# Tuning a minibinder against QueE from Hyperthermus butylicus

The target was 7-carboxy-7-deazaguanine synthase (QueE) from Hyperthermus butylicus: MSRSARRKTSALNTVLRVVEVFASIQGEGPFTGTYSVFVRLAGCNLRCPFCDTRYAWSLEAGKPLGVEELVEEIARYEPSLVVITGGEPLLQRHPLNSLVEGLESLGLRVQLETNGILPAPARDEQLWRVYHVVSPKDVPVRVPGAKLHPSWVDYARATGRAWFKFLVANEQHVREVAEYVAKLGIPRSRVYIMPLTPEKLDMKELLELHSRIASLAVKWRLNFSPRLHLLVQLP

The starting design was a 95-residue minibinder: SDEFKKRFEEVVSKMSELFYRYDRTGDEKYLEEALRLAEEAVRLARESGDPELISEALNMLNIALSLWYFKTGDPEYLEEADRVLEEAWKIGEEH

The two are predicted to dock like this:
């Protein structure tokens, strides 16, 4: 039996708990507007009151899918970007590294979304080479138990592959973000502020909130992230 | 209090390393030790009386239990992971 034919035998048994896989537009952060396939992983280590994806919180929310099967499913969409999100994807770190390996072998560009509580990738991880949008939940809206792991700042400096995105509702929040990122040494070019959207806004209110936060981004010389998918009514 | 914070930070740092080694190897011995350290972190945080440390420690315990649930499928880990996360949230609401 050829050893080369089964060199990924251990990875064949790698399973991810997946809530959903779907095509849409990346609506947030540095890759806003990109045709993307979203892979939402089950389980989260936070219960943020503003979370849009509460159905992914439970560790049991997802179906077990083999990594090779998942790579094939994603590839059929022909995405420009694969967005791995959740819950908190780093709760499934080991099989996630296998997924990233499979996607990169096909030349697919990958972005991870994380709350940053678990450490940044090590140099020998497949996750080291992908893009990361880190959304700390300890500023300005303080979520209990949330604390950004300091390795994310080091990772961003070493690789240039991480950005930090903060939900803000007003200028006081923006000031808190500015102080936080200055204290941590995060350059403004890596920082996005994004509208903290209440549960019920009509389109006019949503546009007004975007306008206010975008104006604050300009005033404070920070990057602005829309929630574009909400504005264009995509998933 | 400085002594509690120093010990707490040492335990949390070691847990991060154990999570990393578990993720690389799949070897449950690292997850076993991470769970023990998470329980110690909770004990230390409770002794300090600091609600922020307690919430942080409970989050670390939730992570260790969640990893153990993903490895074993044992519903006791899932149930406990949910309980500690709910407690962390309640503490945040009070403070």

The site consisted mostly of target loops. Binder helix 1 lay against the target's Arg93, Leu118 and Asp124. Helix 3 ran from the target's Pro144 and Gly145, past Asn45, to Leu59 and Leu91, while helix 4 met the target loop carrying Arg47 and Pro49.

Every structure and binding effect described here was predicted by computation, not measured. Each variant was built on the best design so far, called the template, and compared with it.

## 1. Ile63 to Phe

The binder bearing Ile63 to Phe was predicted to fall far short of the template. On binder helix 3, Ile63 had nestled against the target's Asn45, Leu91 and Leu118. With Phe there, the complex could not be modelled reliably, perhaps because a rigid ring needed more room than this spot offered.

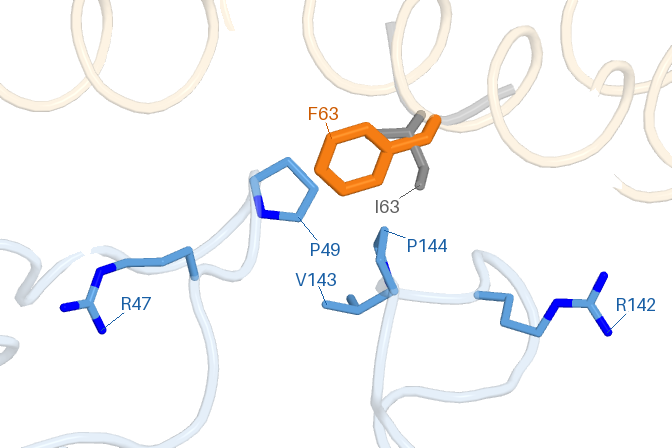
Ile63 (gray) to Phe (orange), with the old binder laid onto the new pose and target residues Arg47, Pro49 and Arg142 to Pro144 in blue. Here and below, any dashes link polar atoms that lie close in one sampled model; the text follows the consensus of the predictions, so the two can differ.

## 2. Ser55 to Val

Relative to the template, Ser55 to Val made the predicted interaction much weaker. Ser55, on helix 3, had rested against the target's Pro144, whereas the variant had no dependable placement. Valine replaces a small polar side chain with a branched, greasy one, which may have suited this loop poorly in the starting design.

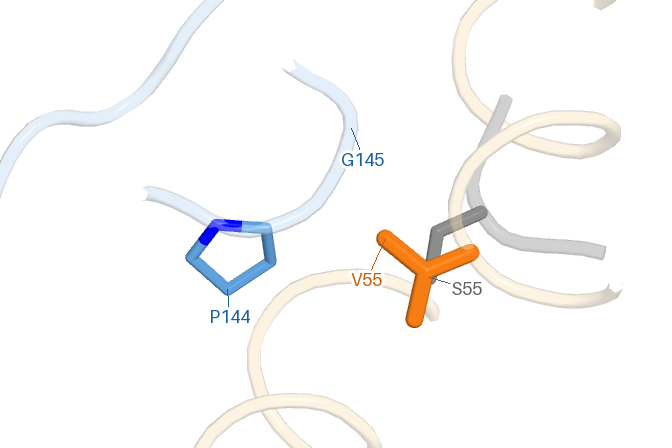
Ser55 to Val, beside target residues Pro144 and Gly145.

## 3. Trp89 to Phe

Trp89 to Phe was computed to be strongly unfavorable. From helix 4, Trp89 had spanned the target's Pro49 and Pro144, which sat on separate loops. The smaller ring may have bridged them less well, although the variant's position was too uncertain to tell.

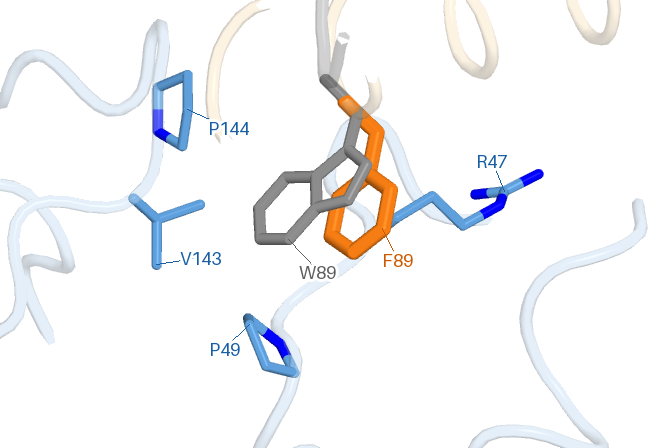
Trp89 to Phe, with target residues Arg47, Pro49, Val143 and Pro144.

## 4. Tyr69 to Phe

With Tyr69 to Phe applied, binding was expected to drop sharply. Tyr69, on helix 3, had lain against the target's Leu59 and Glu60, and removing just its hydroxyl left no trustworthy model of the complex. That hydroxyl had shown no hydrogen bond to the target, so the contacts did not explain the loss.

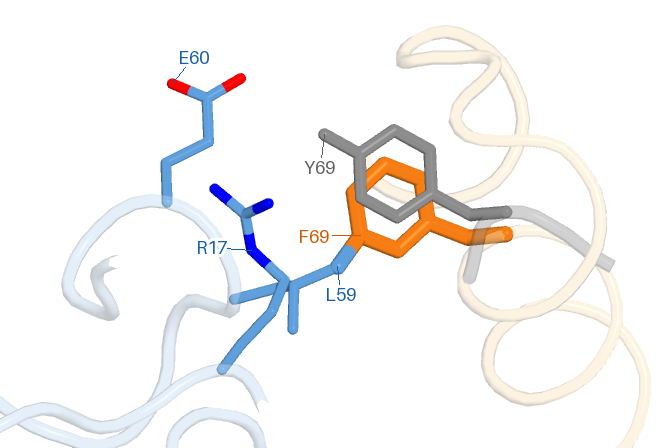
Tyr69 to Phe, near target residues Arg17, Leu59 and Glu60.

## 5. Ser55 to Thr

When Ser55 to Thr was assessed, the binder was predicted to outperform the template. Thr55 kept the contact with the target's Pro144 and added a hydrogen bond to the backbone of Gly145. Binder Glu56 also gained a salt bridge to target Lys147, while binder Leu85 lost touch with target Leu46.

Threonine is shaped much like valine but carries a hydroxyl, suggesting that the polar group mattered in this background. This variant became the template.

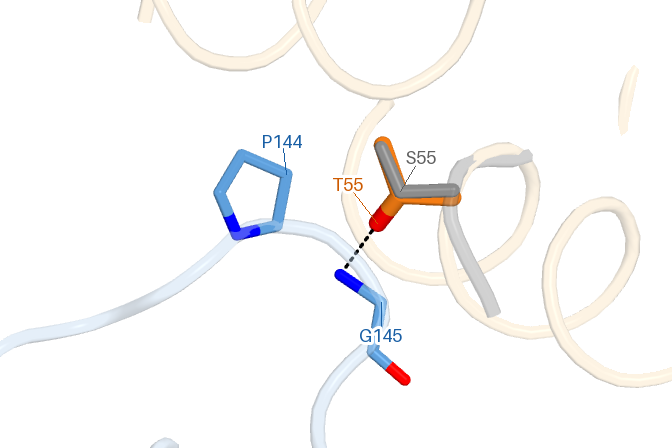
Ser55 to Thr, beside target residues Pro144 and Gly145.

## 6. Phe70 to Val

The binder bearing Phe70 to Val was predicted to perform like the template. Phe70, on helix 3, had touched the target's Arg17, Leu59, Leu91 and Gln92; valine reached only Leu59. Among other shifts, binder Tyr22 met target His94, and binder Asn59 lost a hydrogen bond to target Asn45. The ring's broad reach apparently added little overall, but with no net gain the mutation was set aside.

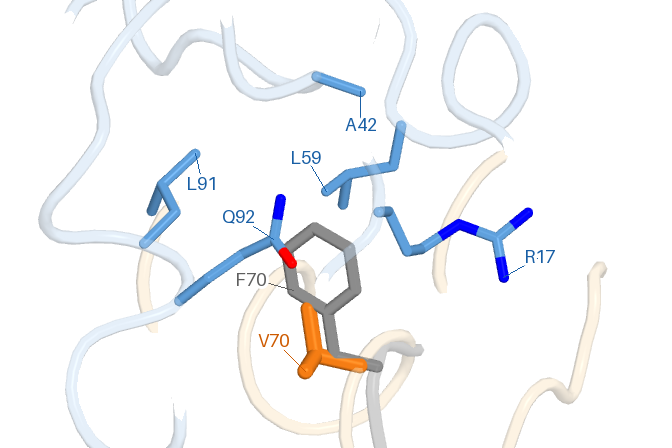
Phe70 to Val, with target residues Arg17, Leu59, Leu91 and Gln92.

## 7. Ile63 to Trp

Compared with the template, Ile63 to Trp made the modelled interaction far weaker. Isoleucine's fit against the target's Asn45, Leu91 and Leu118 gave way to a complex with no reliable geometry. Together with the Phe variant, this suggested a space too tight for aromatic side chains.

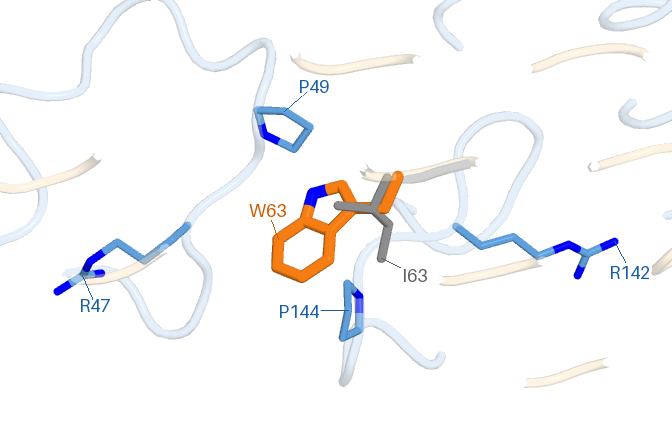
Ile63 to Trp, with the old binder laid onto the new pose and target residues Arg47, Pro49, Arg142 and Pro144.

## 8. Phe70 to Leu

Phe70 to Leu came out as favorable for predicted binding. Leucine held on to the target's Arg17 and Leu59 but gave up Leu91 and Gln92. Binder Ser66 and Tyr69 also lost contact with target Leu59 and Glu60, respectively.

The contacts alone did not account for the gain. One possibility is that leucine, longer than valine and more flexible than phenylalanine, fitted more comfortably than either. Leu70 joined Thr55 in the template.

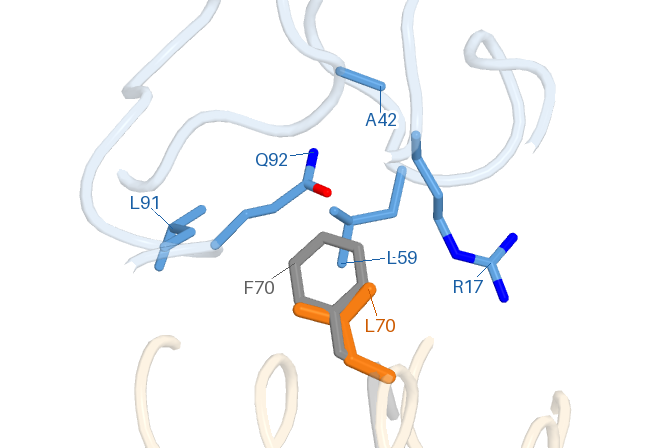
Phe70 to Leu, with target residues Arg17, Leu59, Leu91 and Gln92.

## 9. Asn62 to Leu

With Asn62 to Leu in place, predicted binding was greatly reduced. Asn62, on helix 3, had sat against the target's Asn45, and the variant could not be placed with any certainty. A purely hydrophobic side chain may have been a poor neighbor for that polar amide.

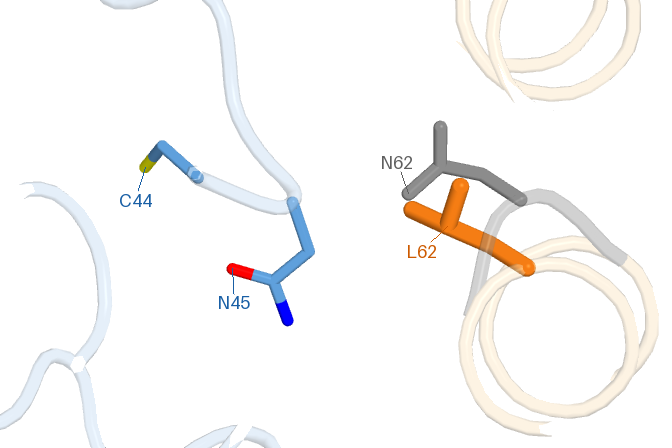
Asn62 to Leu, beside target residues Cys44 and Asn45.

## 10. Ala88 to Phe

Ala88 to Phe gave a binder predicted to underperform the template by a wide margin. Ala88, on helix 4, had only grazed the target's Pro144, whereas the ring pressed against both Pro144 and Gly145. Binder Thr55 lost its hydrogen bond to Gly145, and binder Glu56 its salt bridge to target Lys147.

Farther away, binder Tyr20 traded its hydrogen bond with target Asp124 for one to the Ala120 backbone, and met Arg93 and Pro119. The added bulk probably nudged the binder out of its earlier seating.

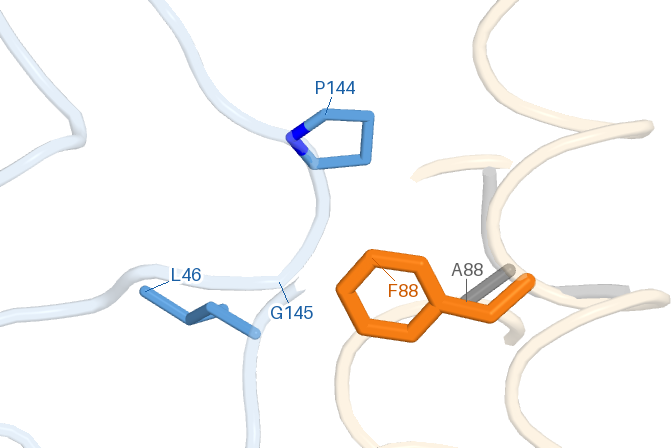
Ala88 to Phe, with target residues Leu46, Pro144 and Gly145.

## 11. Ser16 to Leu, Glu56 to Gln and Gly92 to Trp

The binder bearing Ser16 to Leu, Glu56 to Gln and Gly92 to Trp was predicted to outperform the template. On helix 1, Ser16 had only brushed the target's Pro119 and His149, while leucine settled onto Pro119. Gln56 exchanged the salt bridge to target Lys147 for contact with Gly145. On helix 4, Gly92 had scarcely reached target Pro144, but tryptophan covered both it and Arg142.

Binder Trp89 also gained packing and a hydrogen bond at the target's Arg47, while binder Asn59 lost contact with target Ile117. Burying more proline surface plausibly helped, though no single mutation could be credited. All three entered the template.

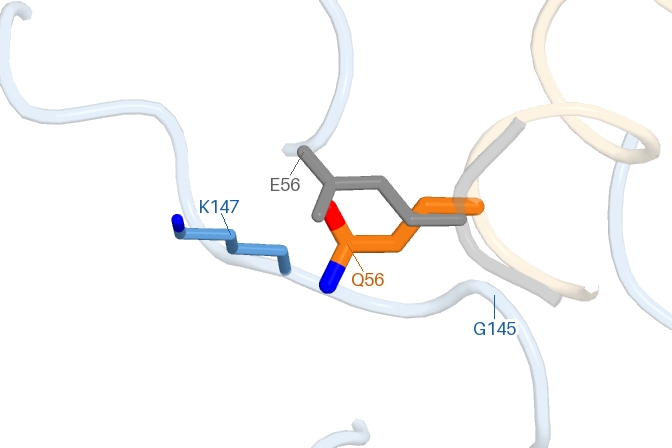
Glu56 to Gln, beside target residues Gly145 and Lys147.

## 12. Thr55 to Ser

Relative to the template, Thr55 to Ser left the predicted interaction about as strong. Serine preserved both the contact with target Pro144 and the hydrogen bond to the Gly145 backbone, although binder Gln56 and Trp89 lost some packing. Threonine's methyl group seemed dispensable in this setting, where serine could make the same bond. The template kept Thr55.

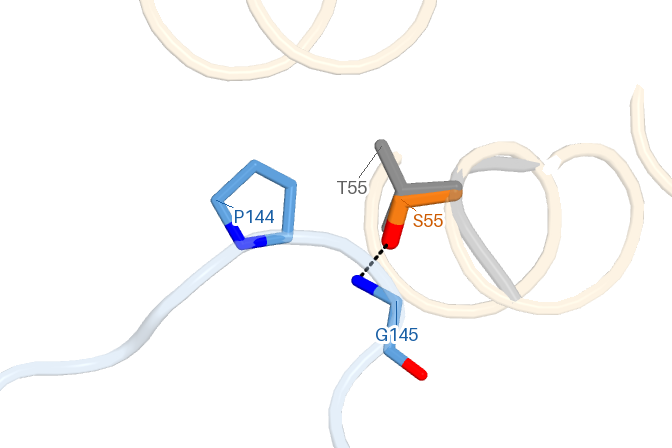
Thr55 to Ser, beside target residues Pro144 and Gly145.

## 13. Tyr20 to Phe, Thr55 to Leu and Trp89 to Glu

Together, Tyr20 to Phe, Thr55 to Leu and Trp89 to Glu had little net effect on computed binding. On helix 1, Phe20 lost the hydrogen bond to target Asp124, kept Ala122 and Glu125, and added Arg93 and Pro119. Leu55 still touched target Pro144 but made no hydrogen bond to Gly145. Glu89 retained only packing against target Arg47, whose positive charge may have suited it.

Positions 55 and 89 thus looked more forgiving than in the starting design. Trp92 may have been supporting the target's Pro144 loop, or the mutations may have offset one another. None was carried forward.

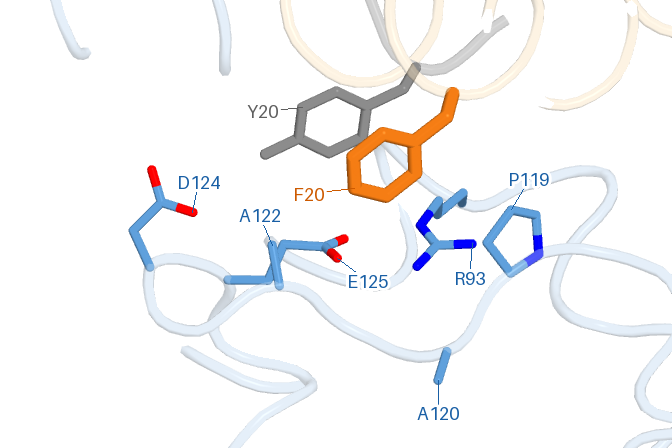
Tyr20 to Phe, with target residues Arg93, Pro119, Ala122, Asp124 and Glu125.

## 14. Asn59 to Thr

With Asn59 to Thr applied, binding was expected to be roughly maintained. Asn59, on helix 3, had hydrogen-bonded to the target's Asn45 and touched Gly145. Threonine instead leaned on target Ile117, and binder Leu85 regained target Leu46. The new packing may have balanced the lost polar contacts, and the template kept Asn59.

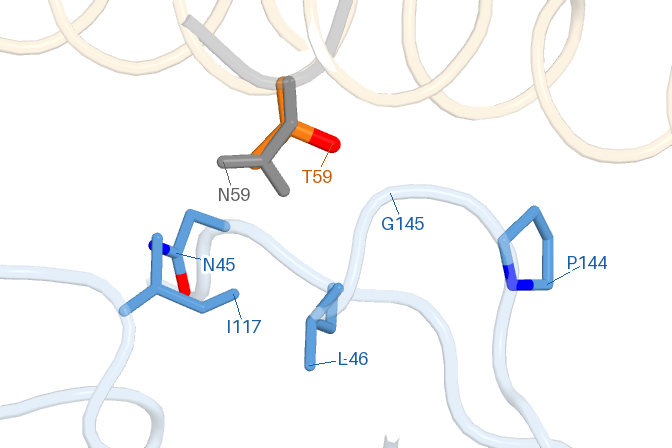
Asn59 to Thr, with target residues Asn45, Leu46, Ile117 and Gly145.

## The best design

Variant 11 was the best design overall: SDEFKKRFEEVVSKMLELFYRYDRTGDEKYLEEALRLAEEAVRLARESGDPELITQALNMLNIALSLWYLKTGDPEYLEEADRVLEEAWKIWEEH

It carried Ser16 to Leu, Ser55 to Thr, Glu56 to Gln, Phe70 to Leu and Gly92 to Trp. Its interface was modelled with confidence, and its predicted binding was far better than that of the starting design.

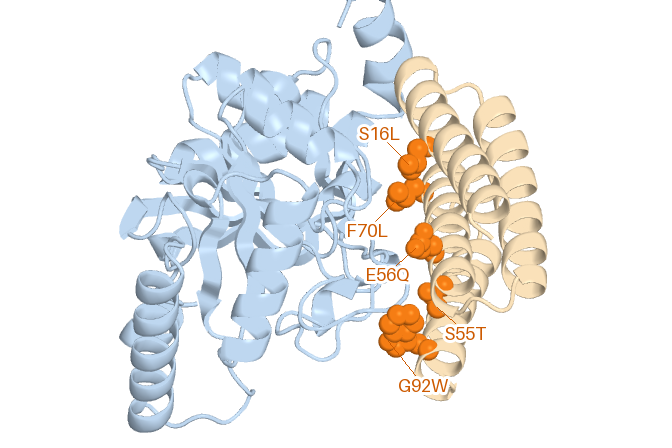
The final complex, with the target in pale blue, the binder in pale orange and side chains that differ from the start as orange spheres.

## What this target wants

Along binder helix 3, the predictions favored medium-sized aliphatic side chains: Ile63 against the target's Leu91 and Leu118, and Leu70 against its Leu59. They also preferred the polar groups of binder Asn62 and Tyr69 to the nonpolar replacements tried, while position 59 accepted Asn or Thr.

Around the target's Pro144, they favored a small hydroxyl side chain at binder position 55 that could reach the Gly145 backbone, and Trp over Phe at 89, although both positions tolerated change in a combined variant. Binder Leu16, Gln56 and Trp92 were favored as a set. Salt bridges from binder Arg24 to target Asp124 and binder Asp82 to target Arg47 rounded out the modelled interface, though neither binder residue was varied.

The changes to avoid, according to the predictions, were aromatic bulk at binder position 63, Phe at 88, and the isolated loss of a polar group through Val55, Leu62 or Phe69.